The starting design is a 91-residue minibinder that lays three helices against its target, oligoribonuclease.

Target sequence: MRESTVSMAEAEAQTLEFIKLWVPERSSPICGNSICQDRRFLYRHMPTLENYFHYRNLDVSTLKELAARWSPELKFKKGSTHLALDDIRESIAELRFYREHFIKA

Starting binder sequence: SAEFALRAMEAAMLLAQLNARVFEIGQGDGESAKEQAKEMEKLISESLKEVRAELKKAEKAKDPDEKEIKLLKTRIKVLKTLKALARAKAQ

Predicted complex (target, then binder):
Amino acid sequence: MRESTVSMAEAEAQTLEFIKLWVPERSSPICGNSICQDRRFLYRHMPTLENYFHYRNLDVSTLKELAARWSPELKFKKGSTHLALDDIRESIAELRFYREHFIKA
Amino acid sequence: SAEFALRAMEAAMLLAQLNARVFEIGQGDGESAKEQAKEMEKLISESLKEVRAELKKAEKAKDPDEKEIKLLKTRIKVLKTLKALARAKAQ
């Protein structure tokens, strides 16, 4: 048995174990920029993990598209984000930016 | 607390998306996939440093929070596994 194959299944199992400890079932959407591809991939290959999240997406790029059309003067300046870890943190910062300057909340 | 719940949800979302992206990189071919895997390994290593520092701080706190410590330990376990997968692909 190849170590990498077992490790991927183990990664999914460990991730689900983490989420179950701390996040109620189906209570959290998946949040980020352009997350539909990630969710489709999870649905196909890691359906247990995908199903644990609420089915709705919190895709910050939707807010970005609306802001570009309705308040084009608003500009969110991203840092030097390149990968998922920083991407998610940058997306949360972007969401807070739109909450403060674009959405009446 | 509400802050703990938000941190837990953020970590959950991060780890789920990392699983998807590490697996997706693993299915790719060629030098582009290897380069993405190298960048992924680097970012996971940086996150591990941060979470390990947070764990050390939490363990040395005047009033250690067992829940926070467990959250950090379980995050580290998952990150280590994902790093190993990214490293294997980067080779």
């Amino acid at each position: 048995m190849r170590e990498s194959t077992v490790s991927m299944a183990e990664a999914e199992a460990q991730t689900l174990e983490f989420i179950k400890l701390w996040v109620p079932e189906r209570s959290s959407p998946i949040c980020g920029n352009s997350i539909c591809q990630d969710r489709r991939f999870l649905y196909r290959h890691m359906p247990t993990l995908e199903n644990y999240f609420h089915y709705r997406n919190l895709d910050v790029s939707t807010l970005k598209e609306l802001a570009a059309r309705w308040s084009p003067e608003l500009k969110f300046k991203k840092g030097s984000t390149h990968l998922a870890l920083d991407d998610i943190r940058e997306s949360i910062a972007e969401l807070r930016f739109y909450r403060e300057h674009f959405i009446k909340a | 607390s509400a802050e703990f719940a938000l941190r837990a949800m953020e970590a959950a979302m991060l780890l789920a998306q990392l699983n998807a992206r590490v697996f997706e990189i693993g299915q790719g071919d060629g030098e582009s996939a290897k380069e993405q895997a190298k960048e992924m390994e680097k970012l996971i290593s940086e996150s591990l440093k941060e979470v390990r520092a947070e764990l050390k701080k939490a363990e040395k706190a005047k009033d250690p929070d067992e829940k926070e410590i467990k959250l950090l330990k379980t995050r580290i376990k998952v990150l280590k596994t994902l790093k190993a997968l990214a490293r294997a692909k980067a080779q």

Helix 1 makes the central contact, along a largely hydrophobic surface that includes target F18, I30, F53 and I88. Helix 2 flanks it near target L85 and R89, while helix 3 follows the target helix running from S7 to W22. All structures and binding effects here are computed rather than measured, so they may be mistaken. Each candidate is made from, and compared with, the best design so far, called the parent.

The first candidate is T81G, on helix 3, where the threonine touches target A11 and hydrogen-bonds to Q14. Predicted affinity falls sharply, and no reliable bound arrangement emerges. Glycine removes the side chain and favors helices poorly, so both contact and local stability probably suffer.

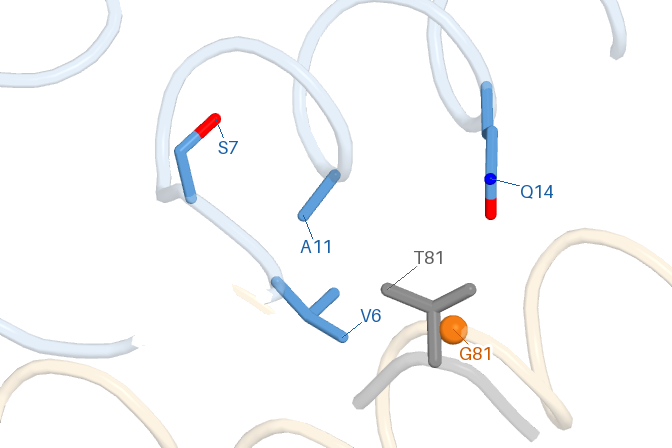
T81G near target S7, A11 and Q14, with the old side chain in gray, the new residue in orange and target residues in blue. Each close-up shows one of several predicted models, with close polar atoms joined by dashes; the description keeps to bonds found in a majority of the models.

E10D+L15M alters two helix 1 residues, which rest on target I92 and F18 respectively. The pair is expected to hurt badly, and the binder's placement becomes uncertain. Aspartate's shorter reach or methionine's flexibility could be responsible, but their effects cannot be separated.

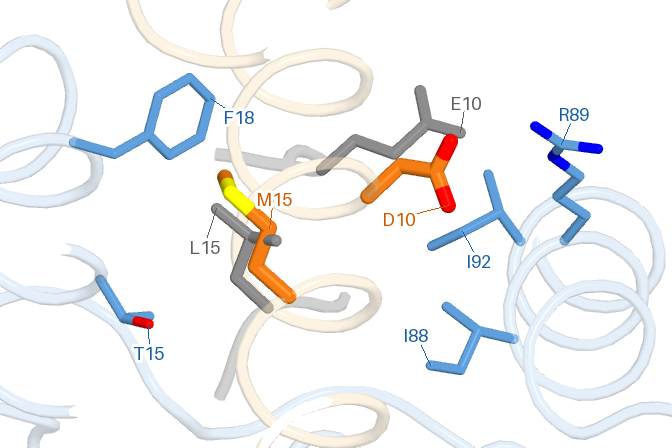
E10D+L15M with target T15, F18, I88 and I92.

L85N replaces the binder leucine that meets target S7 and M8 near the end of helix 3. Predicted affinity drops steeply. There is no trustworthy complex to inspect, but a polar amide is probably a poor partner for the target methionine.

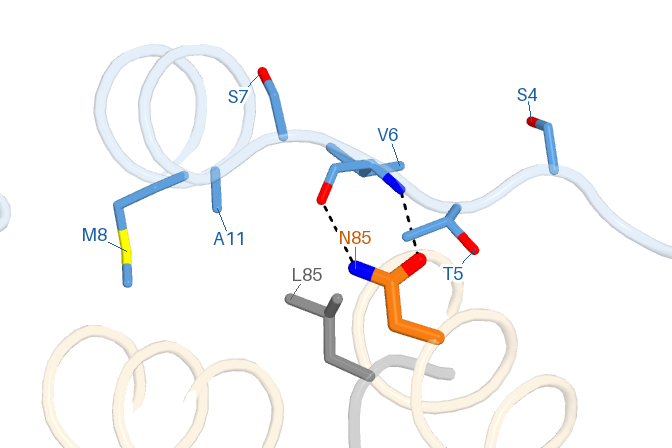
Binder replacement L85N beside target S7, M8 and A11.

On helix 1, R21S removes an arginine that forms a salt bridge with target D38 and touches A84. This is expected to hurt greatly, and the binding mode is left unresolved. Serine presumably lacks the reach, and perhaps the charge, to stand in.

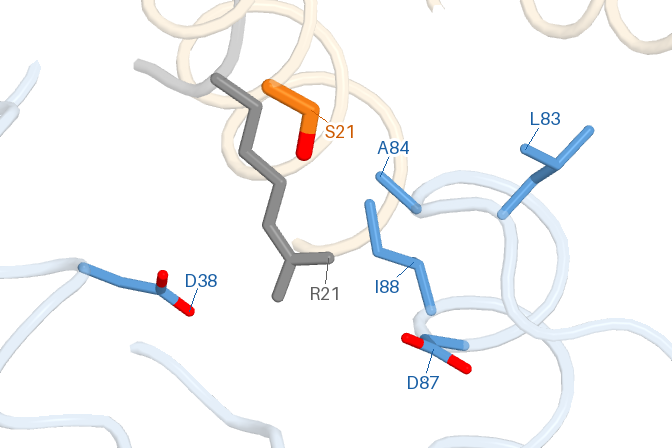
R21S with target D38, A84 and I88.

L43Y changes a helix 2 leucine lying against target L83 and L85. Predicted affinity rises. The tyrosine leans on target R89 instead, while binder M40 takes up contact with target L85. A flat ring may suit the long arginine side chain. This candidate becomes the parent.

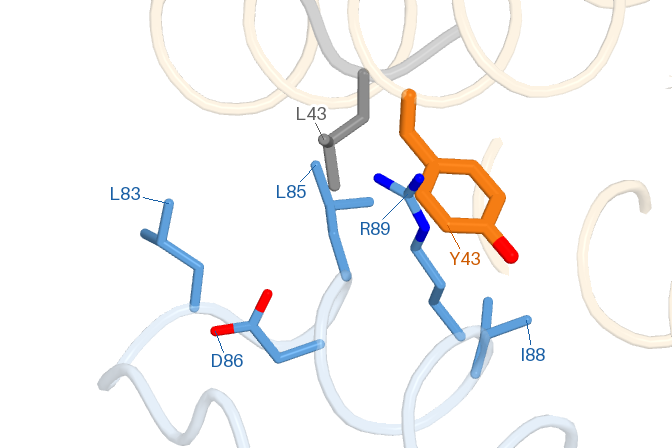
L43Y among target L83, L85, I88 and R89.

V78I enlarges a helix 3 valine seated against target Q14 and T15. Predicted affinity falls a long way, with no dependable placement for the binder. The helices may sit too close here to admit even one more carbon.

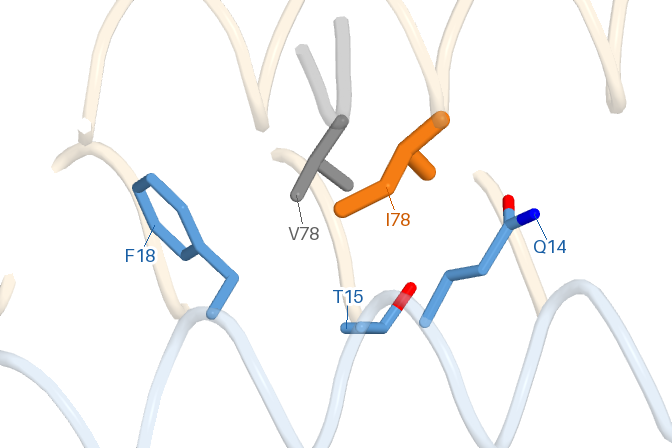
V78I facing target Q14, T15 and F18.

M13A+N19D changes the helix 1 methionine that touches target I30 and C31, and the asparagine that hydrogen-bonds to target T15 and the E12 backbone. Together they are expected to hurt severely, and the complex is poorly defined. Lost packing or a charge in sheltered surroundings could each explain it.

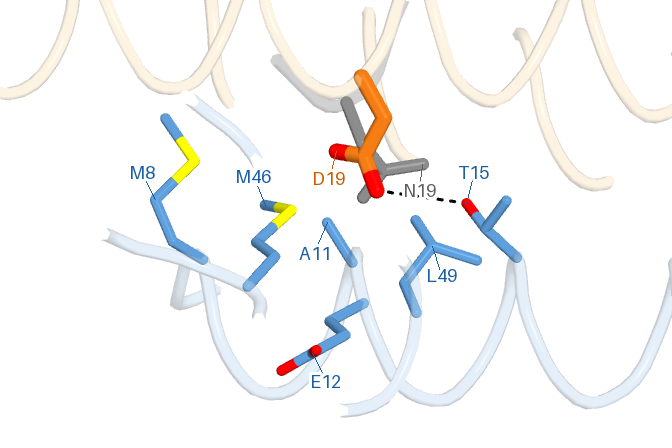
N19D with target E12, T15, M46 and L49.

A12Q lengthens a helix 1 alanine that touches target I19. Predicted affinity falls. The glutamine keeps that contact, reaches target F53 and hydrogen-bonds to S28, but binder M9 leaves target V23 and S28, and binder A16 leaves target F53. Making room for it seems to cost more than it returns in this parent.

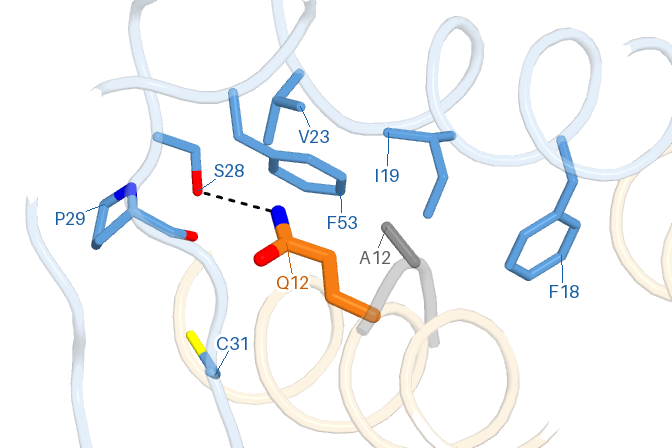
A12Q near target I19, V23, S28 and F53.

R21L+K70A replaces the arginine, which now rests on target I88, and a helix 3 lysine lying against target W22. The result is a large fall in predicted affinity, without a credible bound structure. Two long, charged side chains go at once, so neither can be blamed alone.

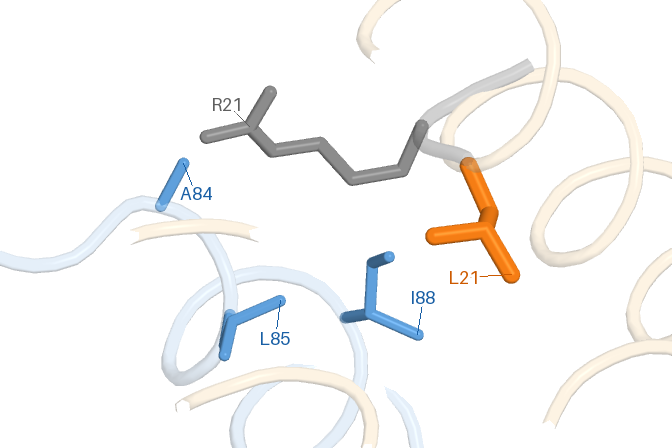
R21L, with the variant laid onto the earlier design's pose, beside target A84, L85 and I88.

A16I+Y43F changes a helix 1 alanine touching target F53 and the tyrosine against target R89. Predicted affinity rises sharply, and the binder shifts on the target. The isoleucine meets target D38 as well as F53, the phenylalanine covers target L85 and R89, and binder M9 moves to target W22 and C31. Better hydrophobic filling is a plausible reason, though the credit cannot be divided. Both replacements pass into the new parent.

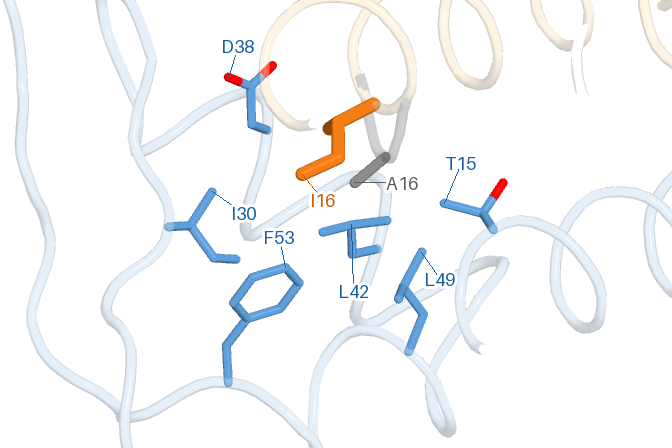
A16I among target I30, D38, L42 and F53.

In M9R+T74L, the methionine starts against target W22 and C31, and the helix 3 threonine against target E17 and F18. Predicted affinity is essentially unchanged, so the parent stays. The arginine adds target L58 and a hydrogen bond to S28, and the leucine adds target L21. The extra contacts bring no evident benefit, perhaps because partly burying arginine offsets them.

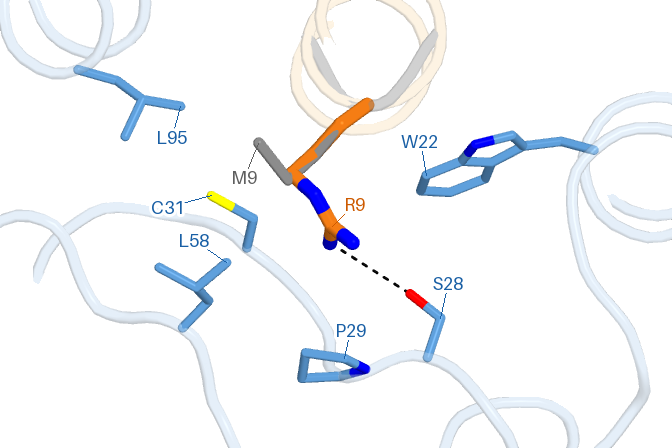
M9R with target W22, S28, C31 and L58.

A12Q is now made in the shifted parent, where the alanine touches target W22. Here it is expected to help. The glutamine fits among target I19, W22, I30, C31 and F53 and hydrogen-bonds to the C31 backbone, while binder I16 trades target F53 for L42. The shift probably lets the amide reach the target strand, which would explain why the same replacement fared differently before. This becomes the parent.

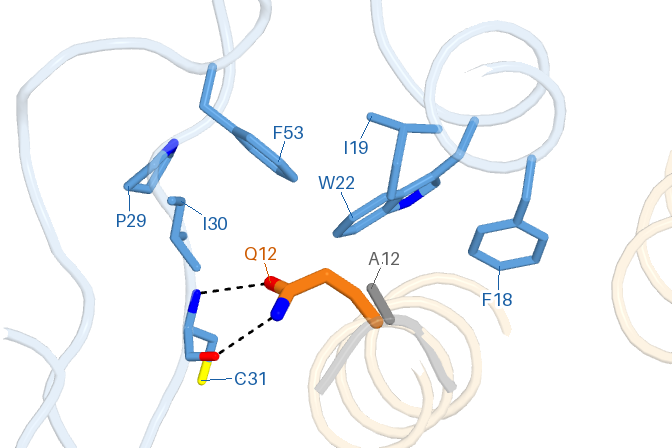
A12Q among target I19, W22, I30, C31 and F53.

M13Q+K70M alters the methionine lodged against target C31, G32, S91 and I92, and the lysine now touching target L21. Predicted affinity declines. Position 70 keeps its contact, but the new glutamine loses target S91, and binder Q12 loses packing with target W22, I30 and C31. That suggests a disturbance around position 13, although K70M may contribute.

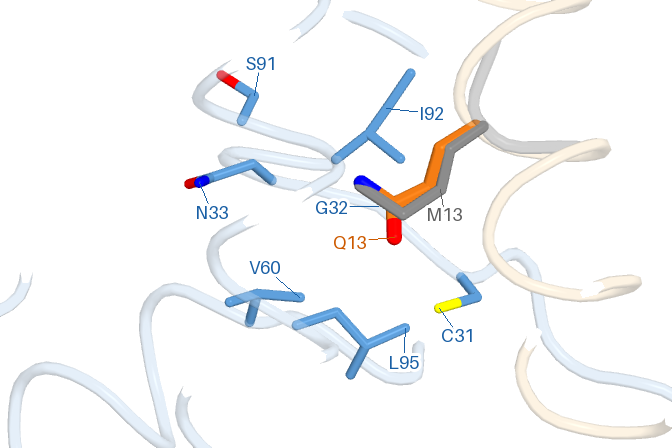
M13Q beside target C31, G32, S91 and I92.

R21L, on its own, replaces an arginine that now hydrogen-bonds to the backbone of target A84 and lies along I88. It is expected to hurt substantially. Leucine touches both target residues but cannot make the hydrogen bond, so arginine's polar tip appears to matter.

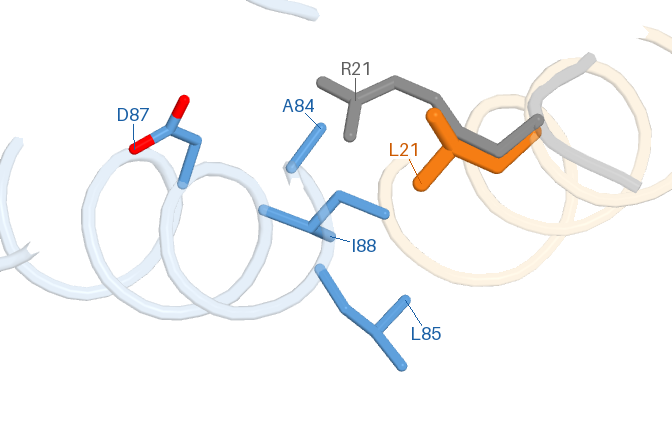
R21L with target A84, D87 and I88.

N19L swaps out the asparagine that hydrogen-bonds to target T15 and touches F41 and M46. Predicted affinity holds about level, and the parent is retained. Leucine nestles against target A11, T15 and M46, apparently making up in hydrophobic contact for the missing bond.

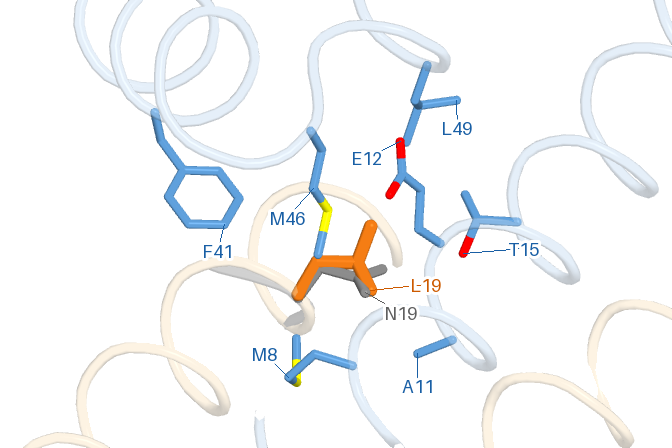
N19L among target A11, T15, F41 and M46.

M13F+K77S changes the methionine between target C31, G32, S91 and I92, along with a helix 3 lysine that touches target Q14 and forms a salt bridge with E17. The combination is expected to hurt. Phenylalanine keeps the methionine's partners, but binder Q12 loses packing with target I30 and C31, and serine only grazes target Q14. Either crowding by the ring or the lost salt bridge could account for it.

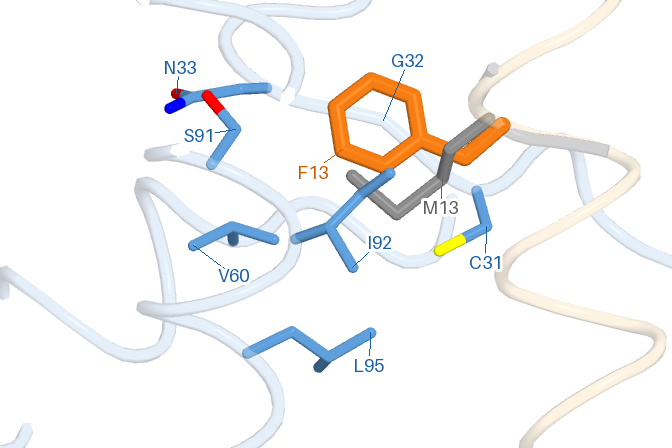
M13F near target C31, G32, V60 and I92.

Q12M replaces the glutamine that sits among target I19, W22, I30 and F53 and bonds to the C31 backbone. Predicted affinity falls markedly. Methionine retains only target I19 and F53. Since the two side chains are similar in size, the amide is probably what secures this position to the strand.

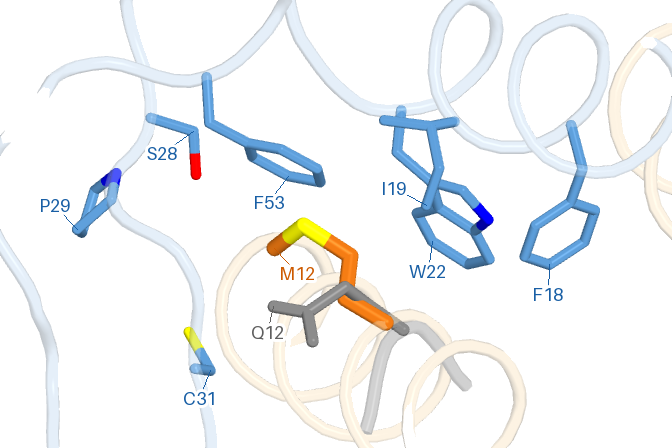
Q12M with target I19, W22, C31 and F53.

F43I exchanges the ring spanning target L85, I88 and R89 for a branched side chain. A steep fall in predicted affinity follows. Isoleucine reaches only target L85, and binder M40 loses its contact with that residue. The site seems to need the ring's breadth.

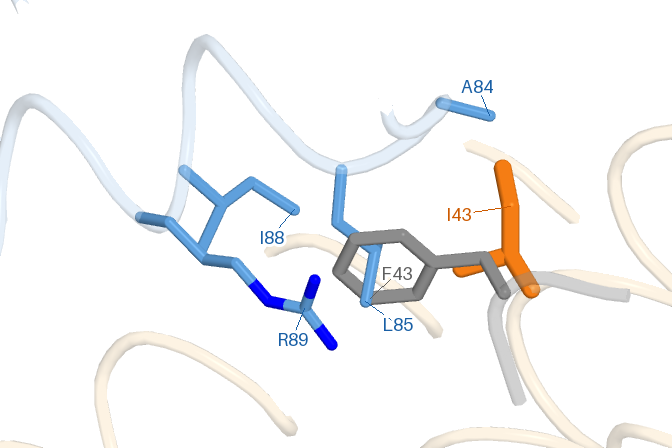
F43I beside target L85, I88 and R89.

E10H+F43Y changes that same ring and the glutamate that touches target I92 and forms a salt bridge with R96. The pair is expected to hurt heavily. Histidine stays against both target residues without the salt bridge, and tyrosine loses target I88. The missing charge pair and the added hydroxyl are both plausible causes.

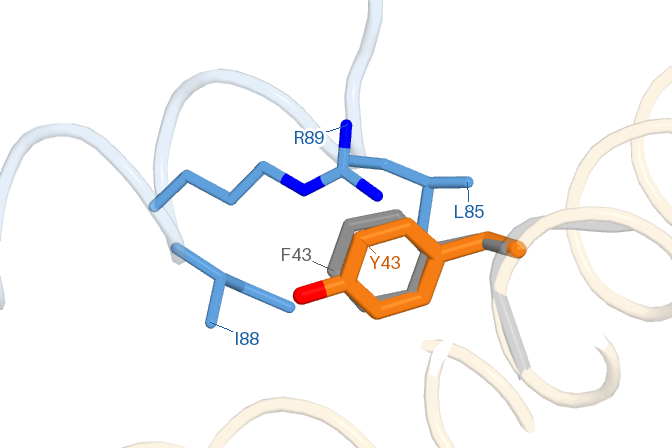
F43Y with target L85, I88 and R89.

The best design overall is the start with A12Q+A16I+L43F. Its predicted affinity is far above the start's, and its interface is modelled with confidence.

Final binder sequence: SAEFALRAMEAQMLLIQLNARVFEIGQGDGESAKEQAKEMEKFISESLKEVRAELKKAEKAKDPDEKEIKLLKTRIKVLKTLKALARAKAQ

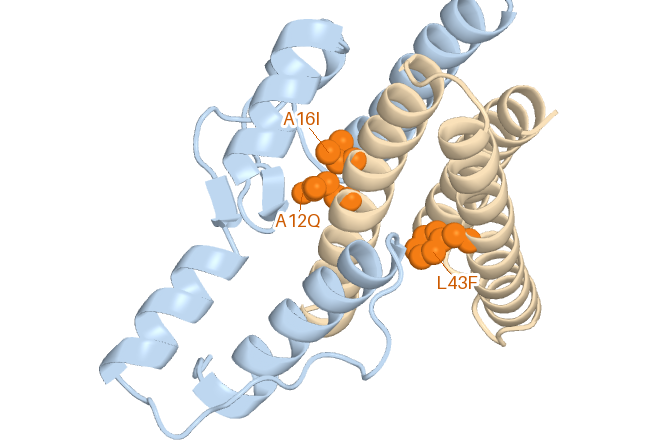
The whole final complex, with the target in pale blue, the binder in pale orange and side chains that differ from the start as orange spheres.

The predictions favor a binder whose helix 1 combines hydrophobic packing with hydrogen bonds to the target backbone. Glutamine at 12 reaches target C31, though it helps only in the shifted arrangement that comes with isoleucine at 16 and phenylalanine at 43. Arginine at 21 bonds to target A84, methionine at 13 fits between the target strand and I92, and glutamate at 10 pairs with target R96, although the evidence for the last two comes from paired replacements. Position 19 accepts asparagine or leucine.

On helix 2, the predictions prefer an aromatic ring at 43, with phenylalanine covering target L85, I88 and R89. On helix 3, they favor keeping binder V78, T81 and L85: a compact side chain, a hydrogen-bonding one and a hydrophobic one. They argue against adding bulk at 78, stripping 81 to glycine, making 85 polar, or trading the polar tips at 12 and 21 for purely hydrophobic side chains.